User: What surface of the endoribonuclease YbeY from Alcanivorax borkumensis does this nanobody cover?

Target: MNGIPTPTVDIQWASDAPDAPDETHLCEWVRHAAIAAGGVVGDITLRIVDEEEIRTLNRDYRDKDAPTNVLSFPFEMPEGLPEGAMDPLVGDIIICAAVVRREANEQHKPLVAHWAHMVTHGVLHLLGYDHIDDDDAIVMETLEIRALGELGFPDPYSPAQQESQAQPENTELNP

Starting nanobody: EVQLVESGGGVVQPGGSLRLSCVASRITLGFLPAAWYRQTPGNQRDWLATIFSNGRIIYADSVKGRFTVSRDNAKNTVYLQMNSLRPEDTALYYCRDEMREYWGQGTLVTVSS

In silico complex, binder last:
């Protein structure tokens, strides 16, 4: 962690989520995932939303009219924005607390472990990792397992963890 | 279907002010990045300003200090307050959703005496 650049994290509470991790833990997990991916300088926003807001985003930006657990929106420089005109921006992560809670219950996972996985997953997607083909999935999943293990959480992709997954895209592939 | 609609354009004298609005149907502009552009005939669209999810706003040098971006999450609306208008500000003004690369129809601003 020393000398590896970490992001500035902004937490936006757009939903009543009393059983979500506190801001200290959420910020720690975002920074930890960024370090595991080699570090990044810039701002990351983590927004906690309800099902209606994430459904709207999923429909409008992913063409899927359904709630989902996490969406990542990397910042891309507009064509007219001069290089070096601003401090770096990394992007935005949107997590639906109700979906995370429901999935943790369905998959028989501790809620805190599922939150940590979703935050880590969202950060890696924001940084350009994906889960689309087998080679990319191995790289991304390996980073997730290592980052989560360092935080004290179990491997989210173990056979026991995956026996109850009914929506792999919502848990593991949803950018 | 998502649409961006600009309004508030018109004719104004040099030194005057106008407030433009950009309303998006069925998407939330209150959090994702949005931008204002303008275009004169025969030219490319010029970037003017961008508002980001964390509330940061960046302006092009040509409008800094004269134009102000704001937004109203409840109305799904982004605003451009234009003050101290000059004849060279005459253009068609567009808002843009930076995540979908979607353009509105534009609203015309004419600054002339």
């Amino acid at each position: 962690m020393n000398g590896i650049p970490t992001p500035t994290v902004d937490i936006q509470w757009a939903s009543d989520a009393p059983d979500a991790p506190d801001e200290t833990h959420l910020c720690e997990w975002v920074r930890h995932a960024a370090i595991a991916a080699g570090g990044v300088v810039g701002d990351i926003t983590l927004r906690i939303v309800d099902e209606e807001e994430i459904r709207t985003l999923n429909r409008d930006y992913r063409d899927k009219d359904a709630p989902t657990n996490v969406l990542s929106f990397p910042f891309e420089m507009p064509e007219g924005l001069p290089e070096g005109a601003m401090d770096p921006l990394v992007g935005d992560i949107i997590i639906c607390a109700a979906v995370v809670r429901r999935e943790a219950n369905e998959q028989h996972k501790p809620l805190v472990a599922h939150w940590a996985h979703m935050v880590t997953h969202g950060v890696l997607h924001l940084l350009g990792y994906d889960h689309i083909d087998d080679d990319d999935a191995i790289v991304m999943e390996t980073l997730e397992i290592r980052a989560l293990g360092e935080l004290g959480f179990p491997d989210p992709y173990s056979p026991a963890q995956q026996e109850s997954q009914a929506q792999p895209e919502n848990t593991e592939l949803n950018p | 279907e998502v649409q961006l609609v600009e309004s508030g354009g018109g004719v104004v004298q040099p030194g005057g002010s106008l407030r433009l609005s950009c309303v998006a149907s069925r998407i939330t502009l209150g959090f994702l990045p949005a931008a204002w552009y303008r275009q004169t005939p025969g030219n490319q669209r010029d970037w003017l300003a961008t508002i980001f999810s964390n509330g940061r706003i960046i302006y092009a040098d040509s409008v800094k200090g004269r134009f102000t971006v704001s937004r109203d999450n409840a109305k799904n609306t982004v605003y451009l307050q234009m003050n101290s208008l000059r004849p060279e500000d005459t253009a068609l003004y567009y808002c843009r959703d930076e995540m979908r690369e979607y353009w509105g129809q534009g609203t015309l601003v004419t600054v002339s005496s």

Model: It spans a helix bearing target D60 and Y61, strands carrying T45, R47, F73, D92 and I94, and loop residues including F75, M86 and L89. Numbering runs sequentially along each chain, without an antibody scheme. All structures and outcomes here are model predictions, and experiments might show otherwise.

User: With that nanobody as the baseline, what does R100->I in CDR3 do?

Model: Computed binding holds steady. Arginine hydrogen-bonds to the backbone of target D60 and rests against D60 and Y61. Isoleucine keeps only the Y61 contact, so the hydrogen bond seems dispensable. The baseline stays.

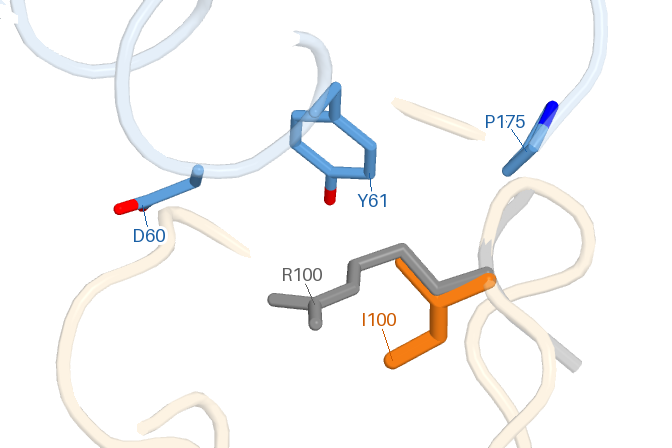
R100->I beside target D60 and Y61, with the old side chain gray, the new one orange and target residues blue. Only one of the repeated predictions is pictured each time, with dashes for its possible hydrogen bonds; the text goes by what most predictions agree on, which may be fewer bonds.

User: And R100->K?

Model: It scores level with the baseline and is not kept. Lysine preserves the positive charge, the bond to target D60's backbone and the Y61 contact, making this a conservative swap.

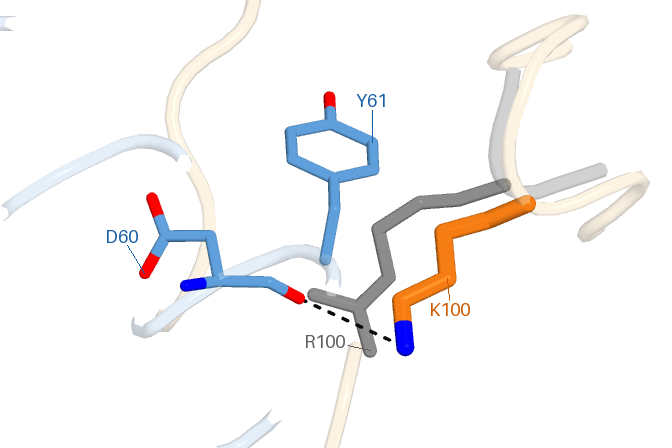
R100->K with target D60 and Y61.

User: What about E98->Q, also in CDR3?

Model: The variant performs much the same in silico, so E98 remains. Glutamate only grazes target P78 and glutamine only grazes E76, which suggests that charge matters little at this peripheral position.

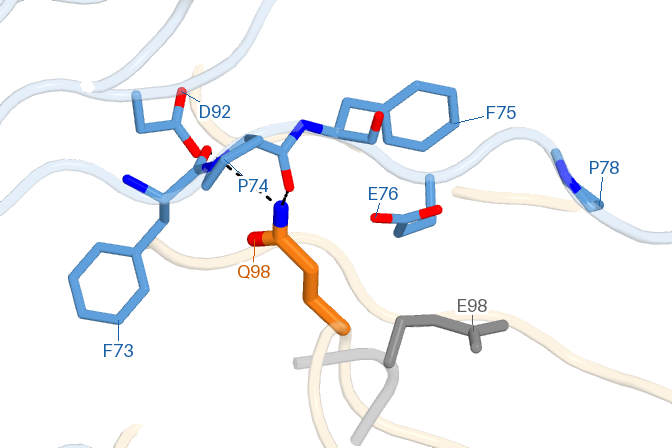
E98->Q near target F75, E76 and P78.

User: What if F31->G and P33->V in CDR1 join F52->I in CDR2?

Model: Computed binding goes down sharply, and the variant is dropped. In the baseline, binder F31 lies against target R47, D92 and I94, P33 skims D92, and F52 meets F75, M86 and L89. The variant has no reliable docking arrangement. Lost hydrophobic bulk could be responsible, but no single mutation can be blamed.

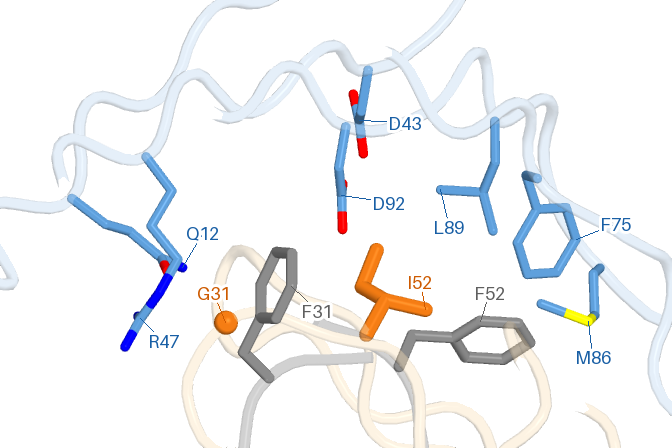
F31->G and F52->I with target R47, F75, M86, L89 and D92.

User: How do M99->I, R100->K and E101->K fare together in CDR3?

Model: They outperform the baseline in silico and are all carried forward. I99 keeps methionine's contacts with target Y61 and F73 and adds L173. K101 replaces a like-charge encounter with target E76 by a salt bridge. Elsewhere, binder R26 pairs with target D60 and binder T28 meets L57, while binder I27 leaves D60 and D97 loses its bond to Y61. R100->K alone is neutral, so the other mutations are likelier contributors, though neither is isolated.

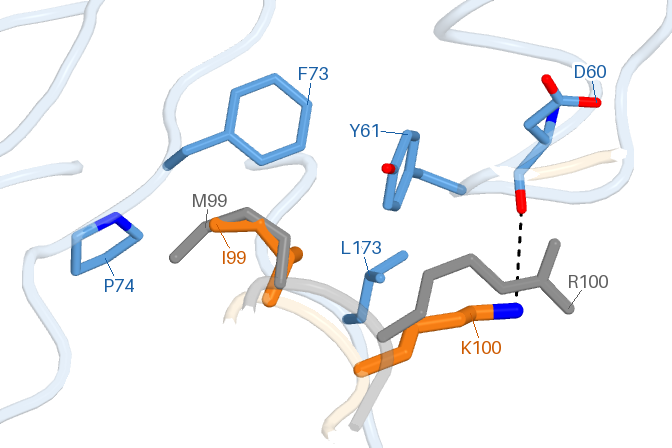
M99->I and R100->K with target D60, Y61, F73 and L173.

User: From that baseline, what does R26->K in CDR1 do?

Model: Computed binding is essentially unchanged, and R26 stays. Arginine forms a salt bridge with target D60 but also sits near the positive R59. Lysine hardly reaches D60, so it may shed an attraction and a repulsion together.

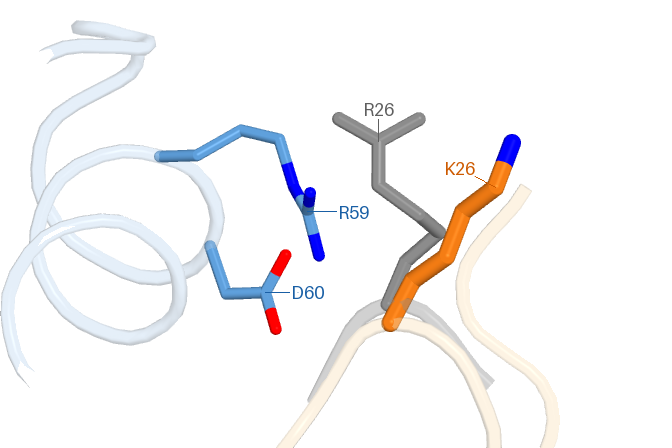
R26->K with target R59 and D60.

User: And T28->V, nearby?

Model: This scores about even with the baseline and is set aside. The similarly shaped valine keeps the contacts with target L57 and Y61. The hydrogen bond to Y61 uses the binder's backbone, so threonine's hydroxyl appears unnecessary.

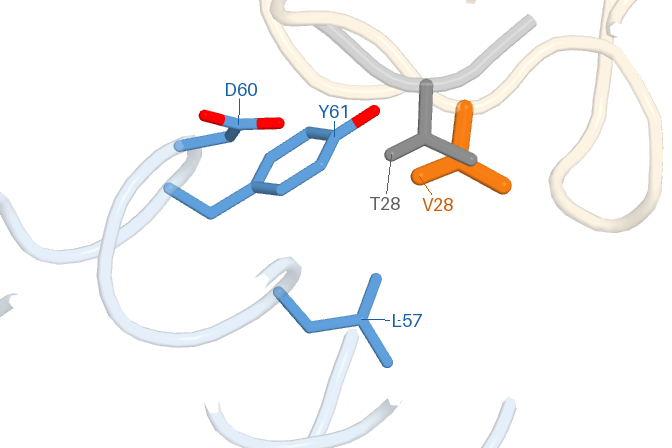
T28->V with target L57, D60 and Y61.

User: What happens with L32->G in CDR1?

Model: It underperforms heavily in silico and is discarded. Leucine nestles against the rings of target Y61 and F73, and with glycine no dependable placement emerges. Removing the side chain probably empties a hydrophobic contact and may also loosen the loop.

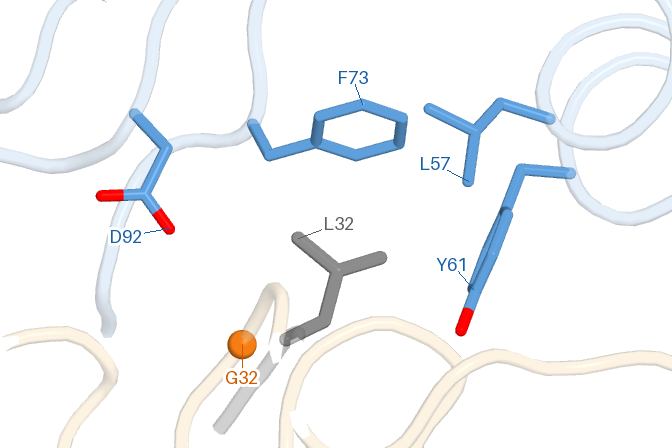
L32->G with target L57, Y61, F73 and D92.

User: What about R26->S, R56->H and D97->V, one in each CDR?

Model: The combination scores far below the baseline, which stands. Beforehand, binder R26 and R56 form salt bridges with target D60 and D43 respectively, R56 also bonds to D87's backbone, and binder D97 just brushes Y61. The variant's position is too uncertain to read contacts from. Losing positive partners for the acidic residues may hurt, but the effects cannot be separated.

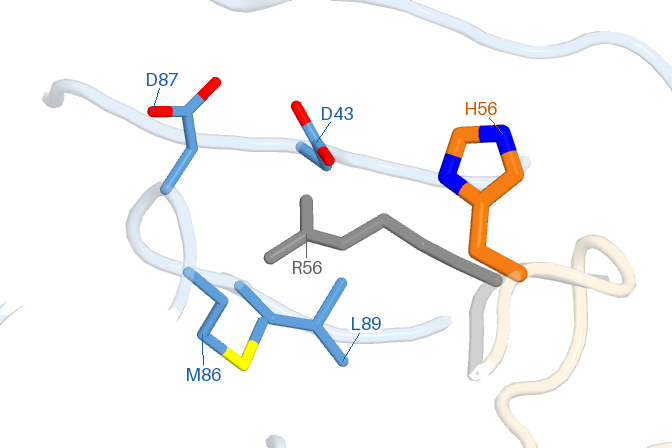
R56->H with target D43, M86, D87 and L89.

User: How does I99->P in CDR3 compare?

Model: Computed binding goes down, so I99 is retained. Proline still touches target Y61 and F73 but misses L173, and binder T28 loses its L57 contact and its backbone bond to Y61. New contacts, including binder S53 with target T45, apparently fail to compensate. Proline's constrained backbone may alter how the loops sit.

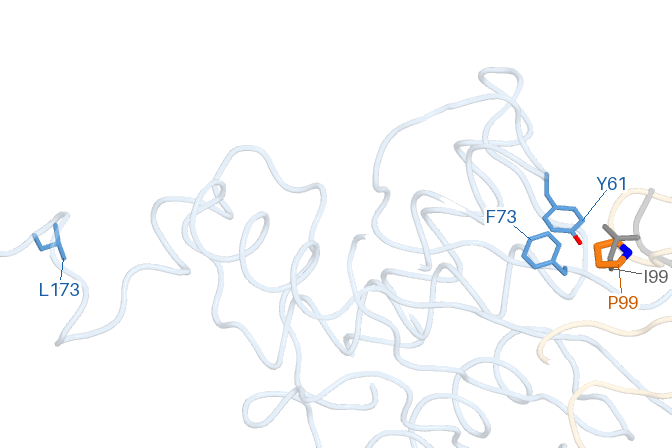
I99->P with target Y61, F73 and L173.

User: And R26->N, F31->L and L32->Q together in CDR1?

Model: This variant underperforms by a wide margin in silico and is not adopted. It replaces the arginine paired with target D60, shrinks the side chain lying on R47 and I94, and puts a polar amide where leucine meets Y61 and F73. No trustworthy complex results. That fits the sensitivity at position 32, although the other mutations could contribute.

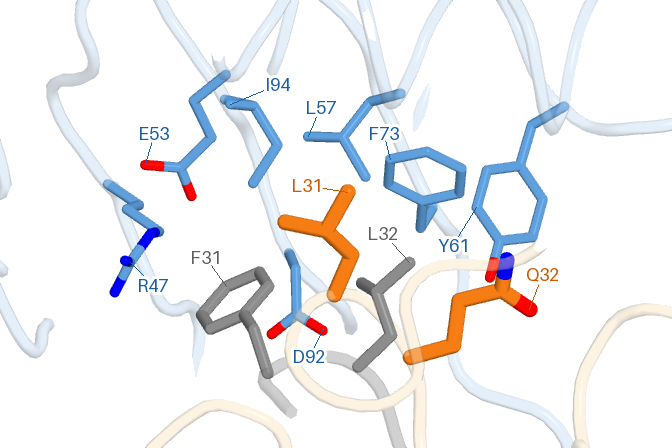
F31->L and L32->Q laid onto the baseline's pose, with target R47, Y61, F73 and I94.

User: What does N54->S in CDR2 do?

Model: It ties with the baseline in silico, and N54 stays. Both side chains only skirt target D10, Q12 and T45, so there seems to be little to gain or lose.

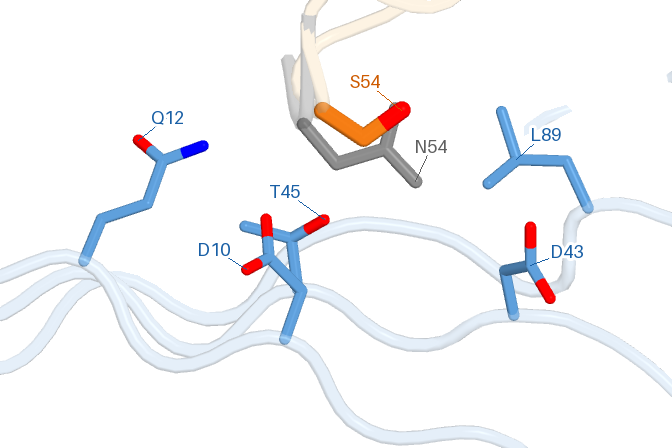
N54->S near target D10, Q12 and T45.

User: What about F52->I by itself?

Model: Computed binding goes up, and this becomes the baseline. Phenylalanine touches target F75, M86 and L89, whereas isoleucine keeps only L89. However, binder W47 and T50 now meet M86, and binder L32 reaches D92. The smaller side chain may let its neighbors settle closer. The gain comes despite losing the salt bridge from binder K101 to target E76. It also suggests that the earlier triple mutation's drop involves position 31 or 33.

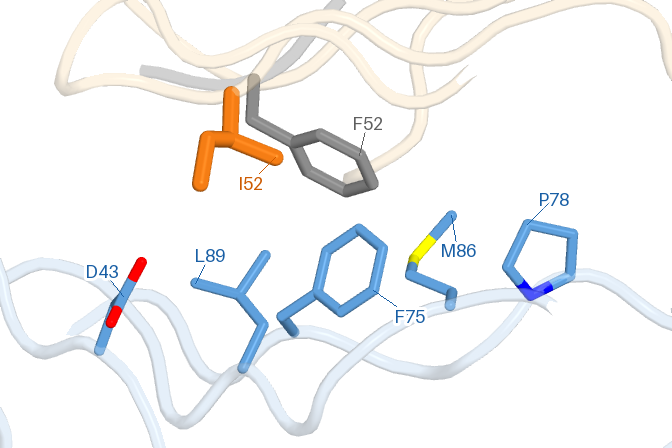
F52->I with target F75, M86 and L89.

User: And I58->Y, further along CDR2?

Model: It scores above the baseline and is carried forward. Isoleucine touches target M86; tyrosine keeps that contact, extends to D87 and hydrogen-bonds to it. A ring with a polar tip plausibly suits this mix of hydrophobic and acidic residues. Binder framework residue W47 also trades target M86 for P82.

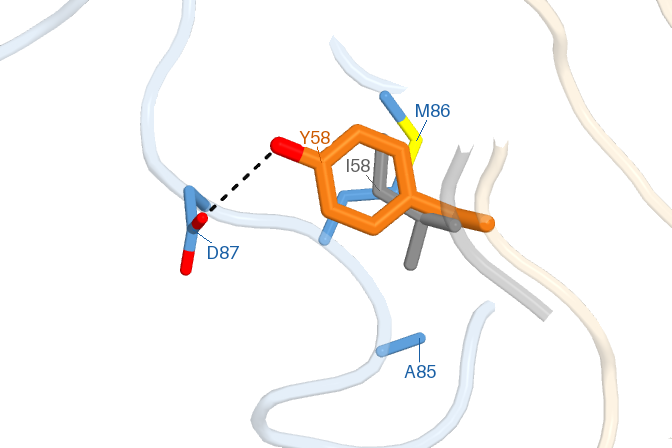
I58->Y with target A85, M86 and D87.

User: What does P33->F in CDR1 do?

Model: Computed binding goes down steeply, so proline stays. Both residues touch target F75, but in the variant binder F31 loses T45 and D92 and picks up L57. The larger ring, or the loss of proline's rigidity, may shift CDR1 away from the strands.

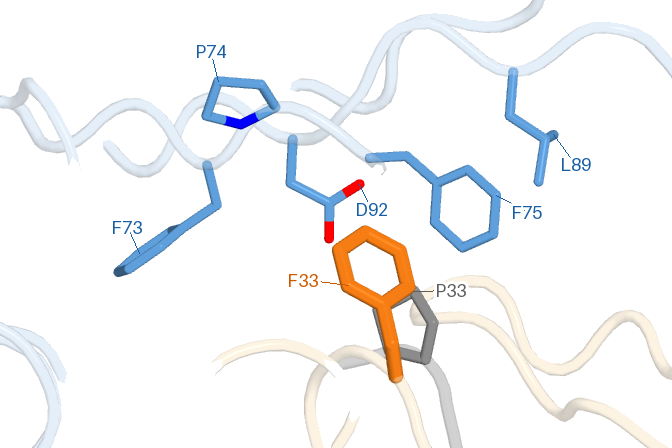
P33->F with target F73, F75, L89 and D92.

User: Which design is best overall?

Model: The one carrying F52->I, I58->Y, M99->I, R100->K and E101->K. It scores far above the starting nanobody, with a confidently predicted interface.

Final nanobody: EVQLVESGGGVVQPGGSLRLSCVASRITLGFLPAAWYRQTPGNQRDWLATIISNGRIYYADSVKGRFTVSRDNAKNTVYLQMNSLRPEDTALYYCRDEIKKYWGQGTLVTVSS

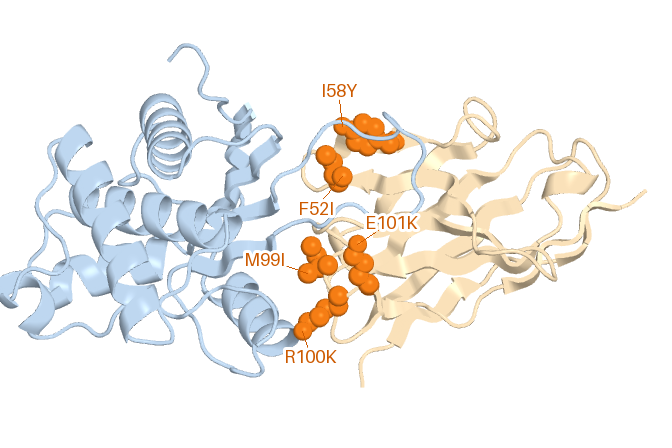
The final complex, with the target pale blue, the binder pale orange and side chains differing from the start as orange spheres.

User: So what does this target want from a binder?

Model: The predictions favor hydrophobic side chains against target Y61 and F73, supplied by binder L32 and I99. Binder F31 covers the strands around target R47 and I94, though it is never mutated alone, and compact P33 sits by F75. Along the target's M86 to L89 stretch, they favor isoleucine over phenylalanine at binder position 52 and a hydrogen-bonding tyrosine at 58.

Positive binder residues R26 and R56 end up paired with target D60 and D87, but their individual value is uncertain. Positions 28, 54, 98 and 100 tolerate the substitutions tried. The predictions argue against glycine at 32, phenylalanine at 33, proline at 99, and stripping hydrophobic bulk from several CDR1 positions at once.